# Antibody substitutions at the surface of an Sm-like protein

The target is a putative snRNP Sm-like protein, from a family known for forming RNA-binding rings. The site spans its N-terminal tail and helix, a nearby loop and a strand near the C-terminus.

Target sequence: MDQARPLDALNRGRDKRVIIDLKNSKQFIGTLKAFDIHINTVLEDAEERVDGEAKRKLGTVFIRGDTIVSISLEK

Starting antibody Fv: VH: QITLKESGPTLVKPTQTLTLTCTFSGFSLENLLVAVSWIRQPPGKALEWLALIRAEAGSDNNPSLKSRLTVTKDTSKNQVVLTMTNMDPVDTATYYCARFHIPLGFDYWGQGTLVTVSS VL: DIQMTQSPSSLSTSVGDRVTITCRASQGISSYLAWYQQKPGKAPKLLIYEASTLQSGVASRFSGSGSGTDFTFTISSLQPEDVATYFCQQYDETPFTFGQGTKLEIK

Predicted complex (target, then binder):
Amino acid sequence: MDQARPLDALNRGRDKRVIIDLKNSKQFIGTLKAFDIHINTVLEDAEERVDGEAKRKLGTVFIRGDTIVSISLEK
Amino acid sequence: QITLKESGPTLVKPTQTLTLTCTFSGFSLENLLVAVSWIRQPPGKALEWLALIRAEAGSDNNPSLKSRLTVTKDTSKNQVVLTMTNMDPVDTATYYCARFHIPLGFDYWGQGTLVTVSS
Amino acid sequence: DIQMTQSPSSLSTSVGDRVTITCRASQGISSYLAWYQQKPGKAPKLLIYEASTLQSGVASRFSGSGSGTDFTFTISSLQPEDVATYFCQQYDETPFTFGQGTKLEIK
């Protein structure tokens, strides 16, 4: 079952568009391509947003897990 | 500030159904990194994990309790509800709800509520 | 299910002493092990996760080590406020399971 291991919960988001909220109130939206046990993540086709407004398109972004507040699926 | 609180009856008779509500604040189950879990502790004994629920999935229940457990959620109210059927005196325990966070484990716990099952 | 066995069941020692508690898993759990402190009438408090990583806000005298099946929890210099019961817990796979606890007291 997908729920047997904690990290398997994130596999449901793999290859999907996710919204990552950071501790500094910045937000990244991109395709979740990779993550590790420390929640370090790689997004593709990433876009940085500040206050709900797109600021930059970044392509591929590496985000340190210790800066992440939440990872949610984009609707 | 992250908090969780258990509410429900503290005394239940054998064969009755126990219903407990966990009300939490400061986080959302929409976050893929978190889940809410029910854990119990009989007096003087080890903690026993009962179930875990995430917003994007049904609950993962401890198989030792089989179909006695039902866990439901109301994400808009930040509530998780435990239902446990056919209570027995051996089910007497303090019942906790706790937040499970990847990769930390159970980083925030409710105060717990003691449920006594006696005839 | 993965059984977690703690040793010792209880321990009485002096302020300033080094305290060591061990935890053994019935099968390999990698480093998916947490240590909790529980005081009477209170919920557990997370001290250490991933076997050796100190939770934010936890005193540096607490430490953990190990991987696989054998894990160790250490208090480098026991303080009066450390009187509590300590539990290990595996979260490699459900059902998550806890050790039976180690009651720590001061002589």

All structures here come from a model, and the effects on binding are predicted from those structures, not measured. Residues are numbered sequentially along each chain, not by an antibody scheme.

At the start, CDR-H1 lies along target Val69 to Ile71, while CDR-H3 and CDR-L3 meet around target Pro6. Each step is made on the best design so far, the incumbent, and compared with it.

## 1. Heavy-chain Leu33 to Asn and Ser59 to Tyr

Predicted binding is sharply reduced. In the incumbent, heavy-chain Leu33 rests against target Leu10, Ile39 and Ile71, while Ser59 in CDR-H2 makes no consistent contact. The variant cannot be placed reliably. A polar amide probably suits this hydrophobic patch poorly, but the two substitutions cannot be judged separately.

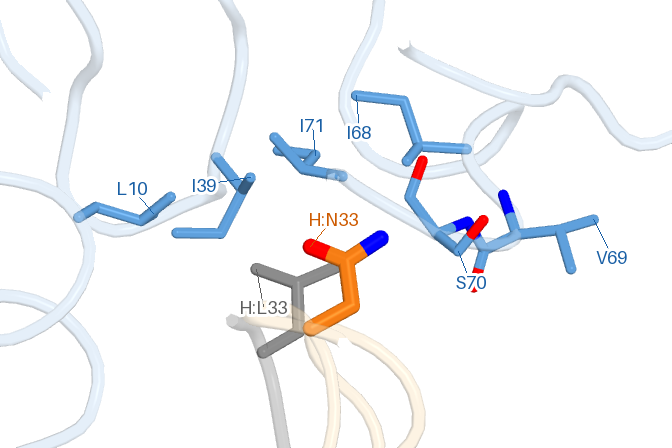
Heavy-chain Leu33 (gray) to Asn (orange), with target residues including Leu10, Ile39 and Ile71 in blue. Here and below, any dashes link polar atoms that lie close in one sampled model; the discussion ignores those that don't recur across predictions.

## 2. Heavy-chain Pro103 to Arg

This variant is far more likely to bind, by the model, and becomes the incumbent. The CDR-H3 proline only grazes target Ile37 and Ile39, whereas arginine lies against His38, Ile39 and Asp66. Heavy-chain Leu33 also reaches target Ser70, and heavy-chain Ile102 reaches target Leu10. Arginine's length plausibly fills unused space, and its charge may suit Asp66, although no salt bridge is seen.

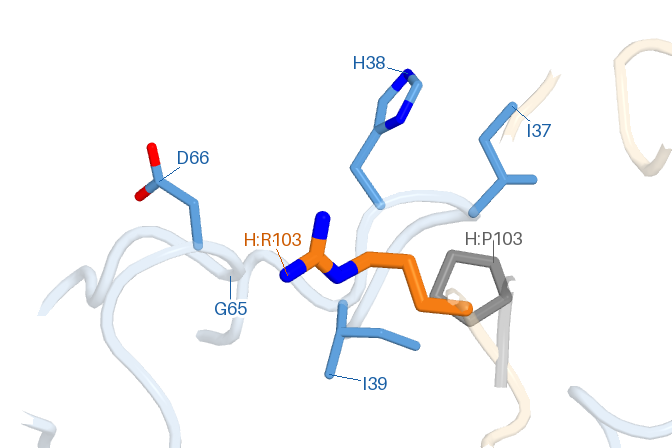
Heavy-chain Pro103 to Arg, beside target Ile37, His38, Ile39 and Asp66.

## 3. Heavy-chain Asn31 to His

The predicted effect is strongly negative. Asn31 in CDR-H1 hydrogen-bonds to the backbone of target Val69 and Ile71 and touches Ser70. With histidine, the model finds no dependable arrangement. A small amide can both donate and accept hydrogen bonds along a strand edge, and the ring probably cannot match that geometry.

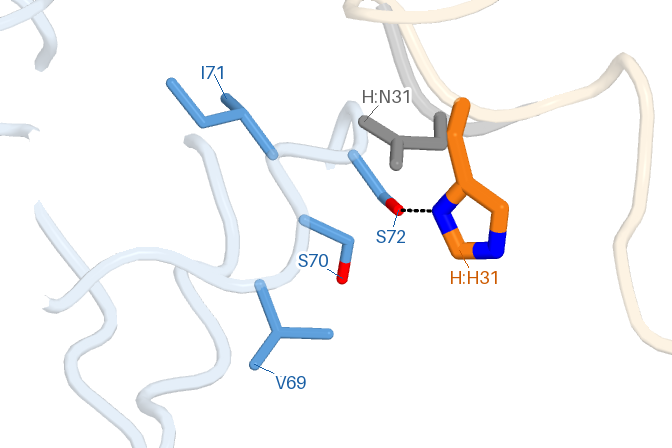
Heavy-chain Asn31 to His, along target Val69 to Ser72.

## 4. Heavy-chain Leu33 to Val and light-chain Asp92 to Leu

Together these are expected to hurt badly. Heavy-chain Leu33 contacts target Leu10, Ile39, Ser70 and Ile71, and light-chain Asp92 forms a salt bridge with target Arg5. The variant's placement is too uncertain to describe. Valine has less reach and leucine cannot form a salt bridge, so either or both could be responsible.

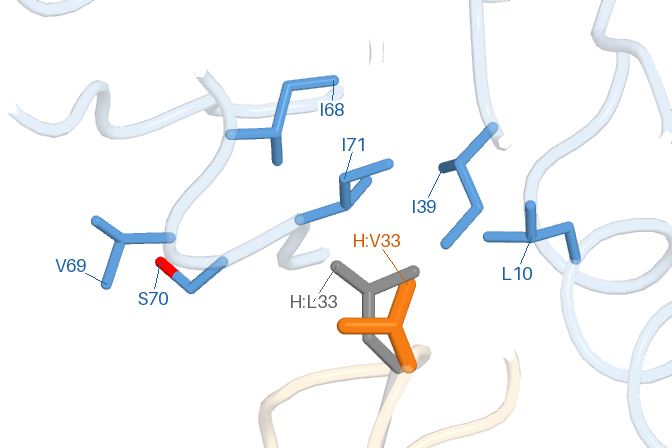
Heavy-chain Leu33 to Val, facing target Leu10, Ile39 and Ile68 to Ile71.

## 5. Heavy-chain Arg54 to Trp

Predicted binding is improved, and the substitution is carried forward. Arginine at this CDR-H2 position contacts only target Ala9, while tryptophan covers Pro6, Ala9 and Arg12. Heavy-chain Leu32 also gains contact with target Leu73. The broad indole seems a better match for the helix face, and removing a positive charge near target Arg12 may contribute.

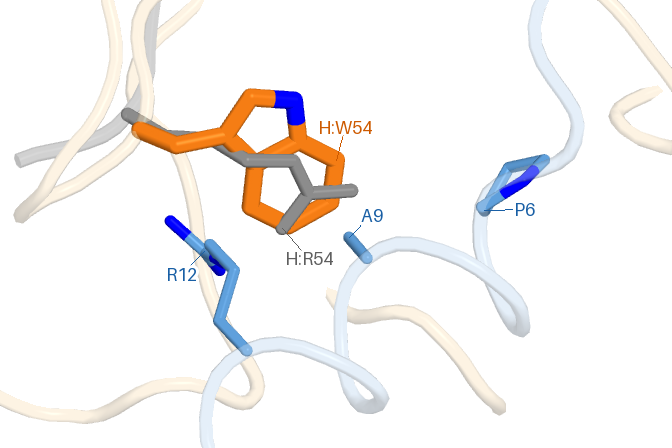
Heavy-chain Arg54 to Trp, with target Pro6, Ala9 and Arg12.

## 6. Light-chain Tyr91 to His and Thr94 to Tyr

The pair is predicted to stabilize the complex, and both join the incumbent. In CDR-L3, position 91 only brushes target Pro6 with either side chain. Tyr94 keeps the backbone-to-backbone hydrogen bond with target Ala4, and trades threonine's side-chain hydrogen bond for packing against Ala4 and Pro6.

Elsewhere, light-chain Glu50 gains a hydrogen bond to target His38, and light-chain Tyr32 settles against target Ile37. Heavy-chain Leu33 exchanges target Ser70 for Ile39, while heavy-chain Ile102 loses target Pro6. The added aromatic packing is a possible explanation, but neither substitution is tested alone here.

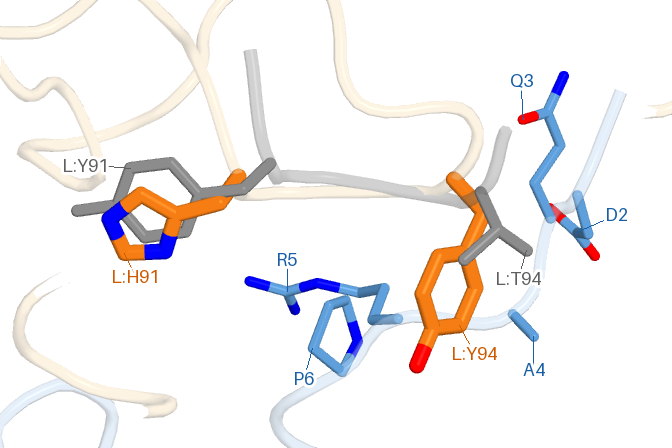
Light-chain Thr94 to Tyr and Tyr91 to His, near target Asp2 to Pro6.

## 7. Heavy-chain Leu33 to Phe

By the model, this variant is much less likely to bind. Phenylalanine keeps leucine's partners and adds target Ile68, Val69 and Ser70. Heavy-chain Ile102 gains target Leu10, and heavy-chain Arg103 hydrogen-bonds to the backbone of target Gly65. However, heavy-chain Asn31 loses its hydrogen bonds to the target strand and its contact with Ser70. The larger ring appears to dislodge this neighbor, a cost that the extra contacts do not repay.

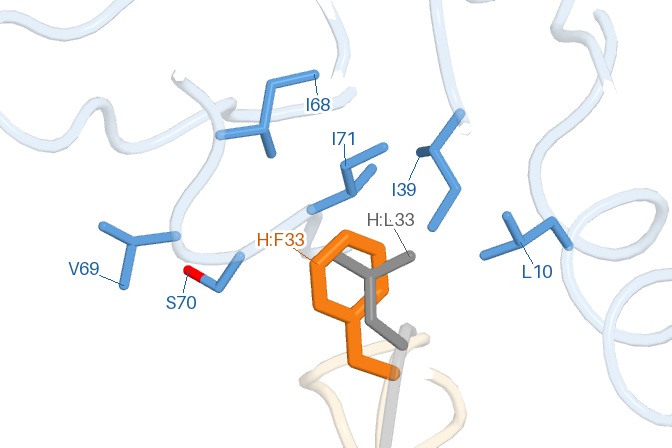
Heavy-chain Leu33 to Phe, among target Leu10, Ile39 and Ile68 to Ile71.

## 8. Heavy-chain Leu32 to Gln and Trp54 to Tyr

These substitutions are predicted to destabilize the complex severely. Heavy-chain Leu32 nestles among target Leu10, Arg12, Ile71 and Leu73, and heavy-chain Trp54 covers the target helix. No trustworthy pose emerges for the variant. Glutamine brings polarity to a largely hydrophobic pocket and tyrosine offers a smaller ring, so both may weaken packing, in unknown proportions.

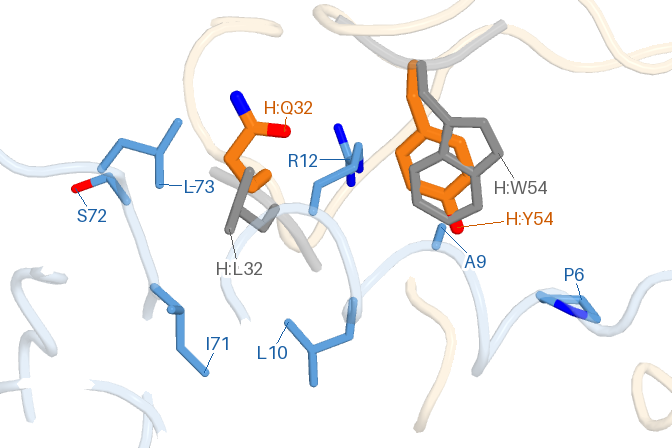
Heavy-chain Leu32 to Gln and Trp54 to Tyr, overlaid on the incumbent's pose, with target Pro6, Ala9, Leu10, Arg12, Ile71 and Leu73.

## 9. Heavy-chain Asn31 to His, on the current incumbent

Predicted binding is reduced, though less steeply than in step 3. This time the contacts can be read: histidine still touches target Ser70 but lacks the hydrogen bonds to the Val69 and Ile71 backbone. That supports the inference that asparagine matters for its hydrogen bonds. The substitutions adopted since step 3 may help hold the complex in place without them.

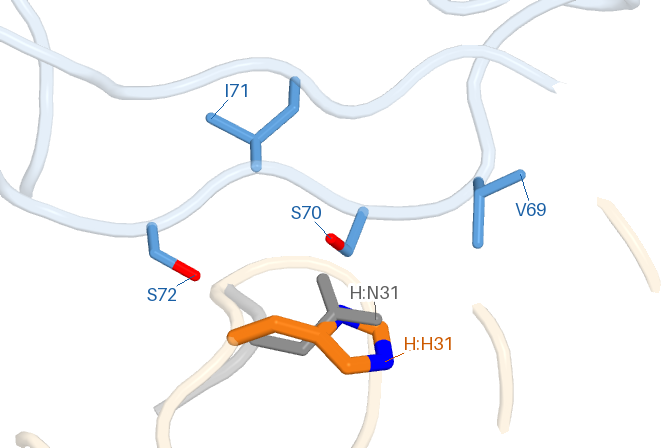
Heavy-chain Asn31 to His, beside target Val69, Ser70, Ile71 and Ser72.

## 10. Heavy-chain Leu32 to Phe and light-chain Tyr32 to Phe

The predicted effect is negative. Heavy-chain Phe32 retains leucine's contacts and adds target Gly13. Light-chain Phe32, in CDR-L1, still leans on target Ile37 but has no hydroxyl to hydrogen-bond with its backbone. Heavy-chain Leu33 also loses target Ile39. Crowding in CDR-H1 and the missing hydrogen bond are both plausible causes, and this step cannot distinguish them.

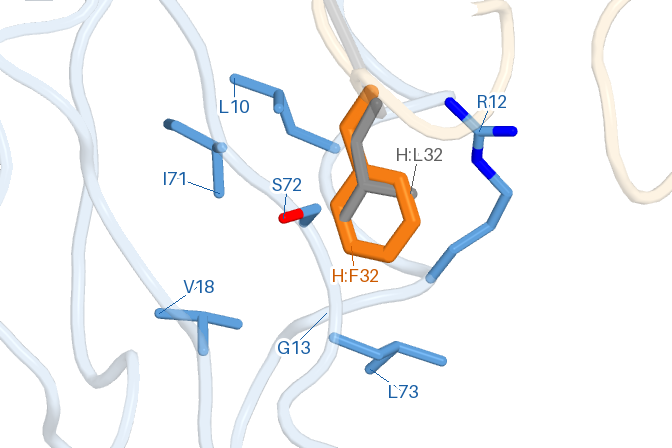
Heavy-chain Leu32 to Phe, with target Leu10, Arg12, Gly13, Ile71 and Leu73.

## 11. Light-chain Tyr94 to Val

Predicted binding is essentially unchanged, so tyrosine stays. Valine keeps the backbone hydrogen bond and packing with target Ala4. It gives up target Pro6, which heavy-chain Ile102 now contacts. The aromatic ring therefore seems dispensable, a reason for caution in crediting it with the result of step 6.

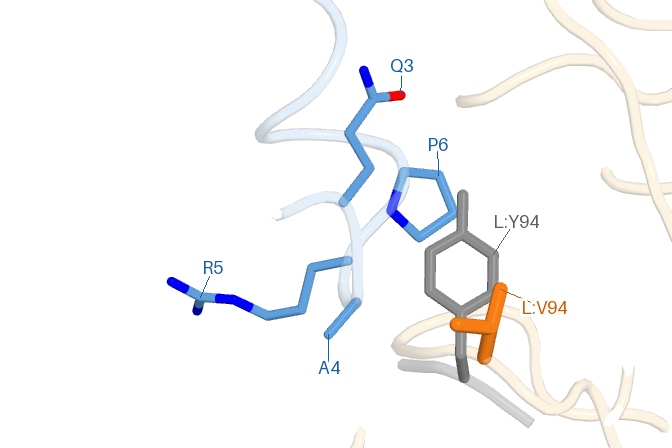
Light-chain Tyr94 to Val, along target Gln3 to Pro6.

## 12. Heavy-chain Ala55 to Trp

This substitution is expected neither to help nor to hurt appreciably, and it is not kept. Alanine and tryptophan alike only skim target Arg12. This CDR-H2 position apparently lies at the rim, where added bulk finds little to rest against, even though heavy-chain Trp54 is next door.

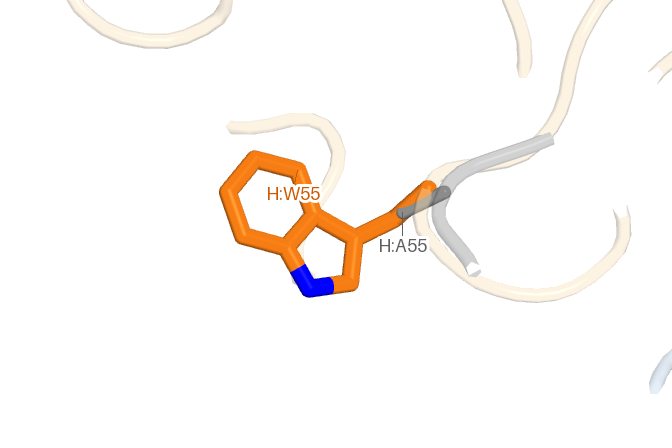
Heavy-chain Ala55 to Trp, with no target residue near enough to be drawn.

## 13. Light-chain Glu93 to Ser

The model finds this variant about as likely to bind as the incumbent, which stands. Glutamate in CDR-L3 lies against target Gln3, and serine hydrogen-bonds to that residue instead. One modest interaction seems to replace another, with no evident need for a negative charge.

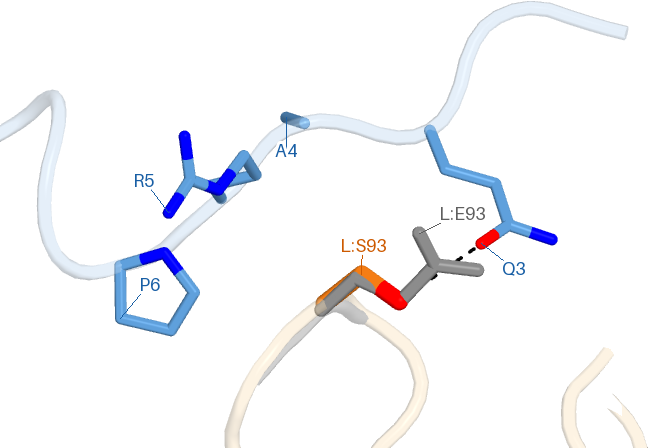
Light-chain Glu93 to Ser, near target Gln3, Ala4, Arg5 and Pro6.

## 14. Light-chain Tyr94 to Val and Phe96 to Tyr

Predicted binding is greatly reduced. Light-chain Val94 now scarcely reaches target Ala4 and lacks the backbone hydrogen bond, while light-chain Tyr96 loses phenylalanine's contact with target Pro6. The changes spread: heavy-chain Ile102 shifts from target Leu7 to Pro6 and Ile39, heavy-chain Arg103 leaves target Asp66, and light-chain Tyr32 loses its hydrogen bond to target Ile37.

Since valine alone is tolerated in step 11, suspicion falls on Tyr96, by itself or in combination with it. Its hydroxyl may not fit the close, nonpolar surroundings of target Pro6.

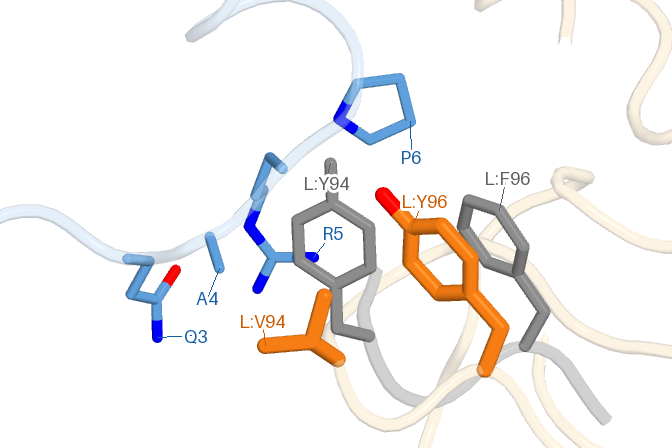
Light-chain Tyr94 to Val and Phe96 to Tyr, with target Gln3 to Pro6.

## 15. Heavy-chain Leu32 to Phe

On its own, this substitution is expected to hurt. As in step 10, the ring adds target Gly13 while leucine's packing and the backbone hydrogen bonds to target Arg12 and Ile71 persist. Across the interface, light-chain Asp92 loses its salt bridge with target Arg5. The local contacts do not explain the result, though the extra bulk may shift how the antibody sits. The light-chain substitution is thus not needed to account for step 10.

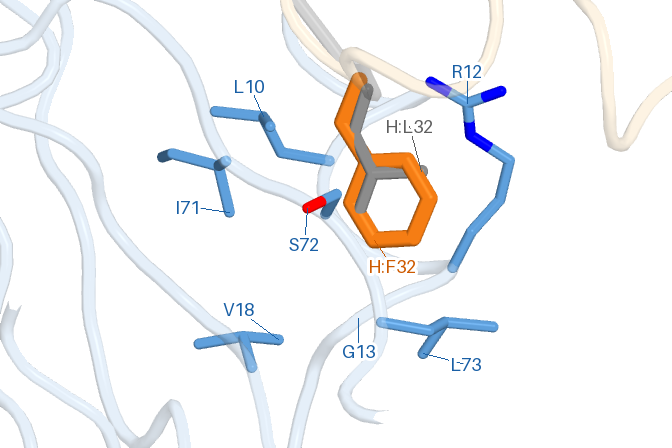
Heavy-chain Leu32 to Phe, among target Leu10, Arg12, Gly13, Val18, Ile71 and Leu73.

## The resulting design and what the target favors

The best design is the incumbent from step 6, carrying heavy-chain Pro103 to Arg and Arg54 to Trp with light-chain Tyr91 to His and Thr94 to Tyr. Its predicted binding is greatly improved over the start, and its interface is modelled with confidence.

Final sequence: VH: QITLKESGPTLVKPTQTLTLTCTFSGFSLENLLVAVSWIRQPPGKALEWLALIWAEAGSDNNPSLKSRLTVTKDTSKNQVVLTMTNMDPVDTATYYCARFHIRLGFDYWGQGTLVTVSS VL: DIQMTQSPSSLSTSVGDRVTITCRASQGISSYLAWYQQKPGKAPKLLIYEASTLQSGVASRFSGSGSGTDFTFTISSLQPEDVATYFCQQHDEYPFTFGQGTKLEIK

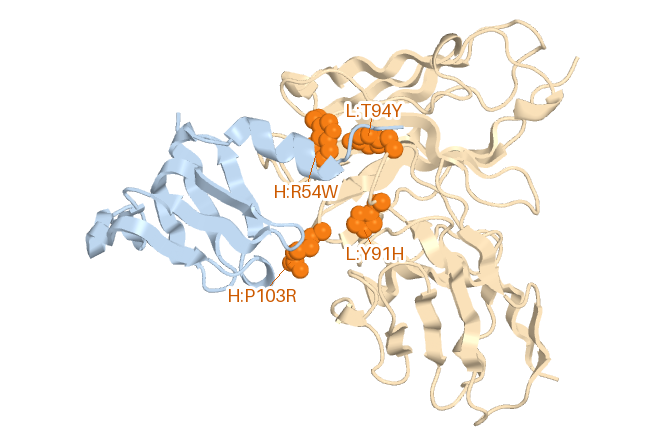
The whole final complex, with the target pale blue, the antibody pale orange and side chains that differ from the start as orange spheres.

The predictions favor a closely fitted CDR-H1: heavy-chain Asn31 to hydrogen-bond with the target strand, and leucines at heavy-chain 32 and 33 against target Leu10 and Ile71. They favor larger side chains at two other heavy-chain positions, a broad tryptophan at 54 over the target helix and a long arginine at 103 reaching target His38, Ile39 and Asp66.

Around target Pro6, the preferred design keeps the nonpolar rings of light-chain Phe96 and heavy-chain Phe100, the latter untested. Light-chain Tyr32, Glu50 and Asp92 supply polar contacts whose individual worth is unresolved. Heavy-chain 55 and light-chain 93 and 94 tolerate the single substitutions tried.

The predictions argue against histidine at heavy-chain 31 and phenylalanine at heavy-chain 32 or 33. With less certainty, because the evidence comes from pairs, they also disfavor polar replacements for those leucines, a shorter side chain at heavy-chain 33 and a hydroxyl at light-chain 96. Added bulk is expected to help where it reaches free target surface and leaves the hydrogen bonds to the strand intact.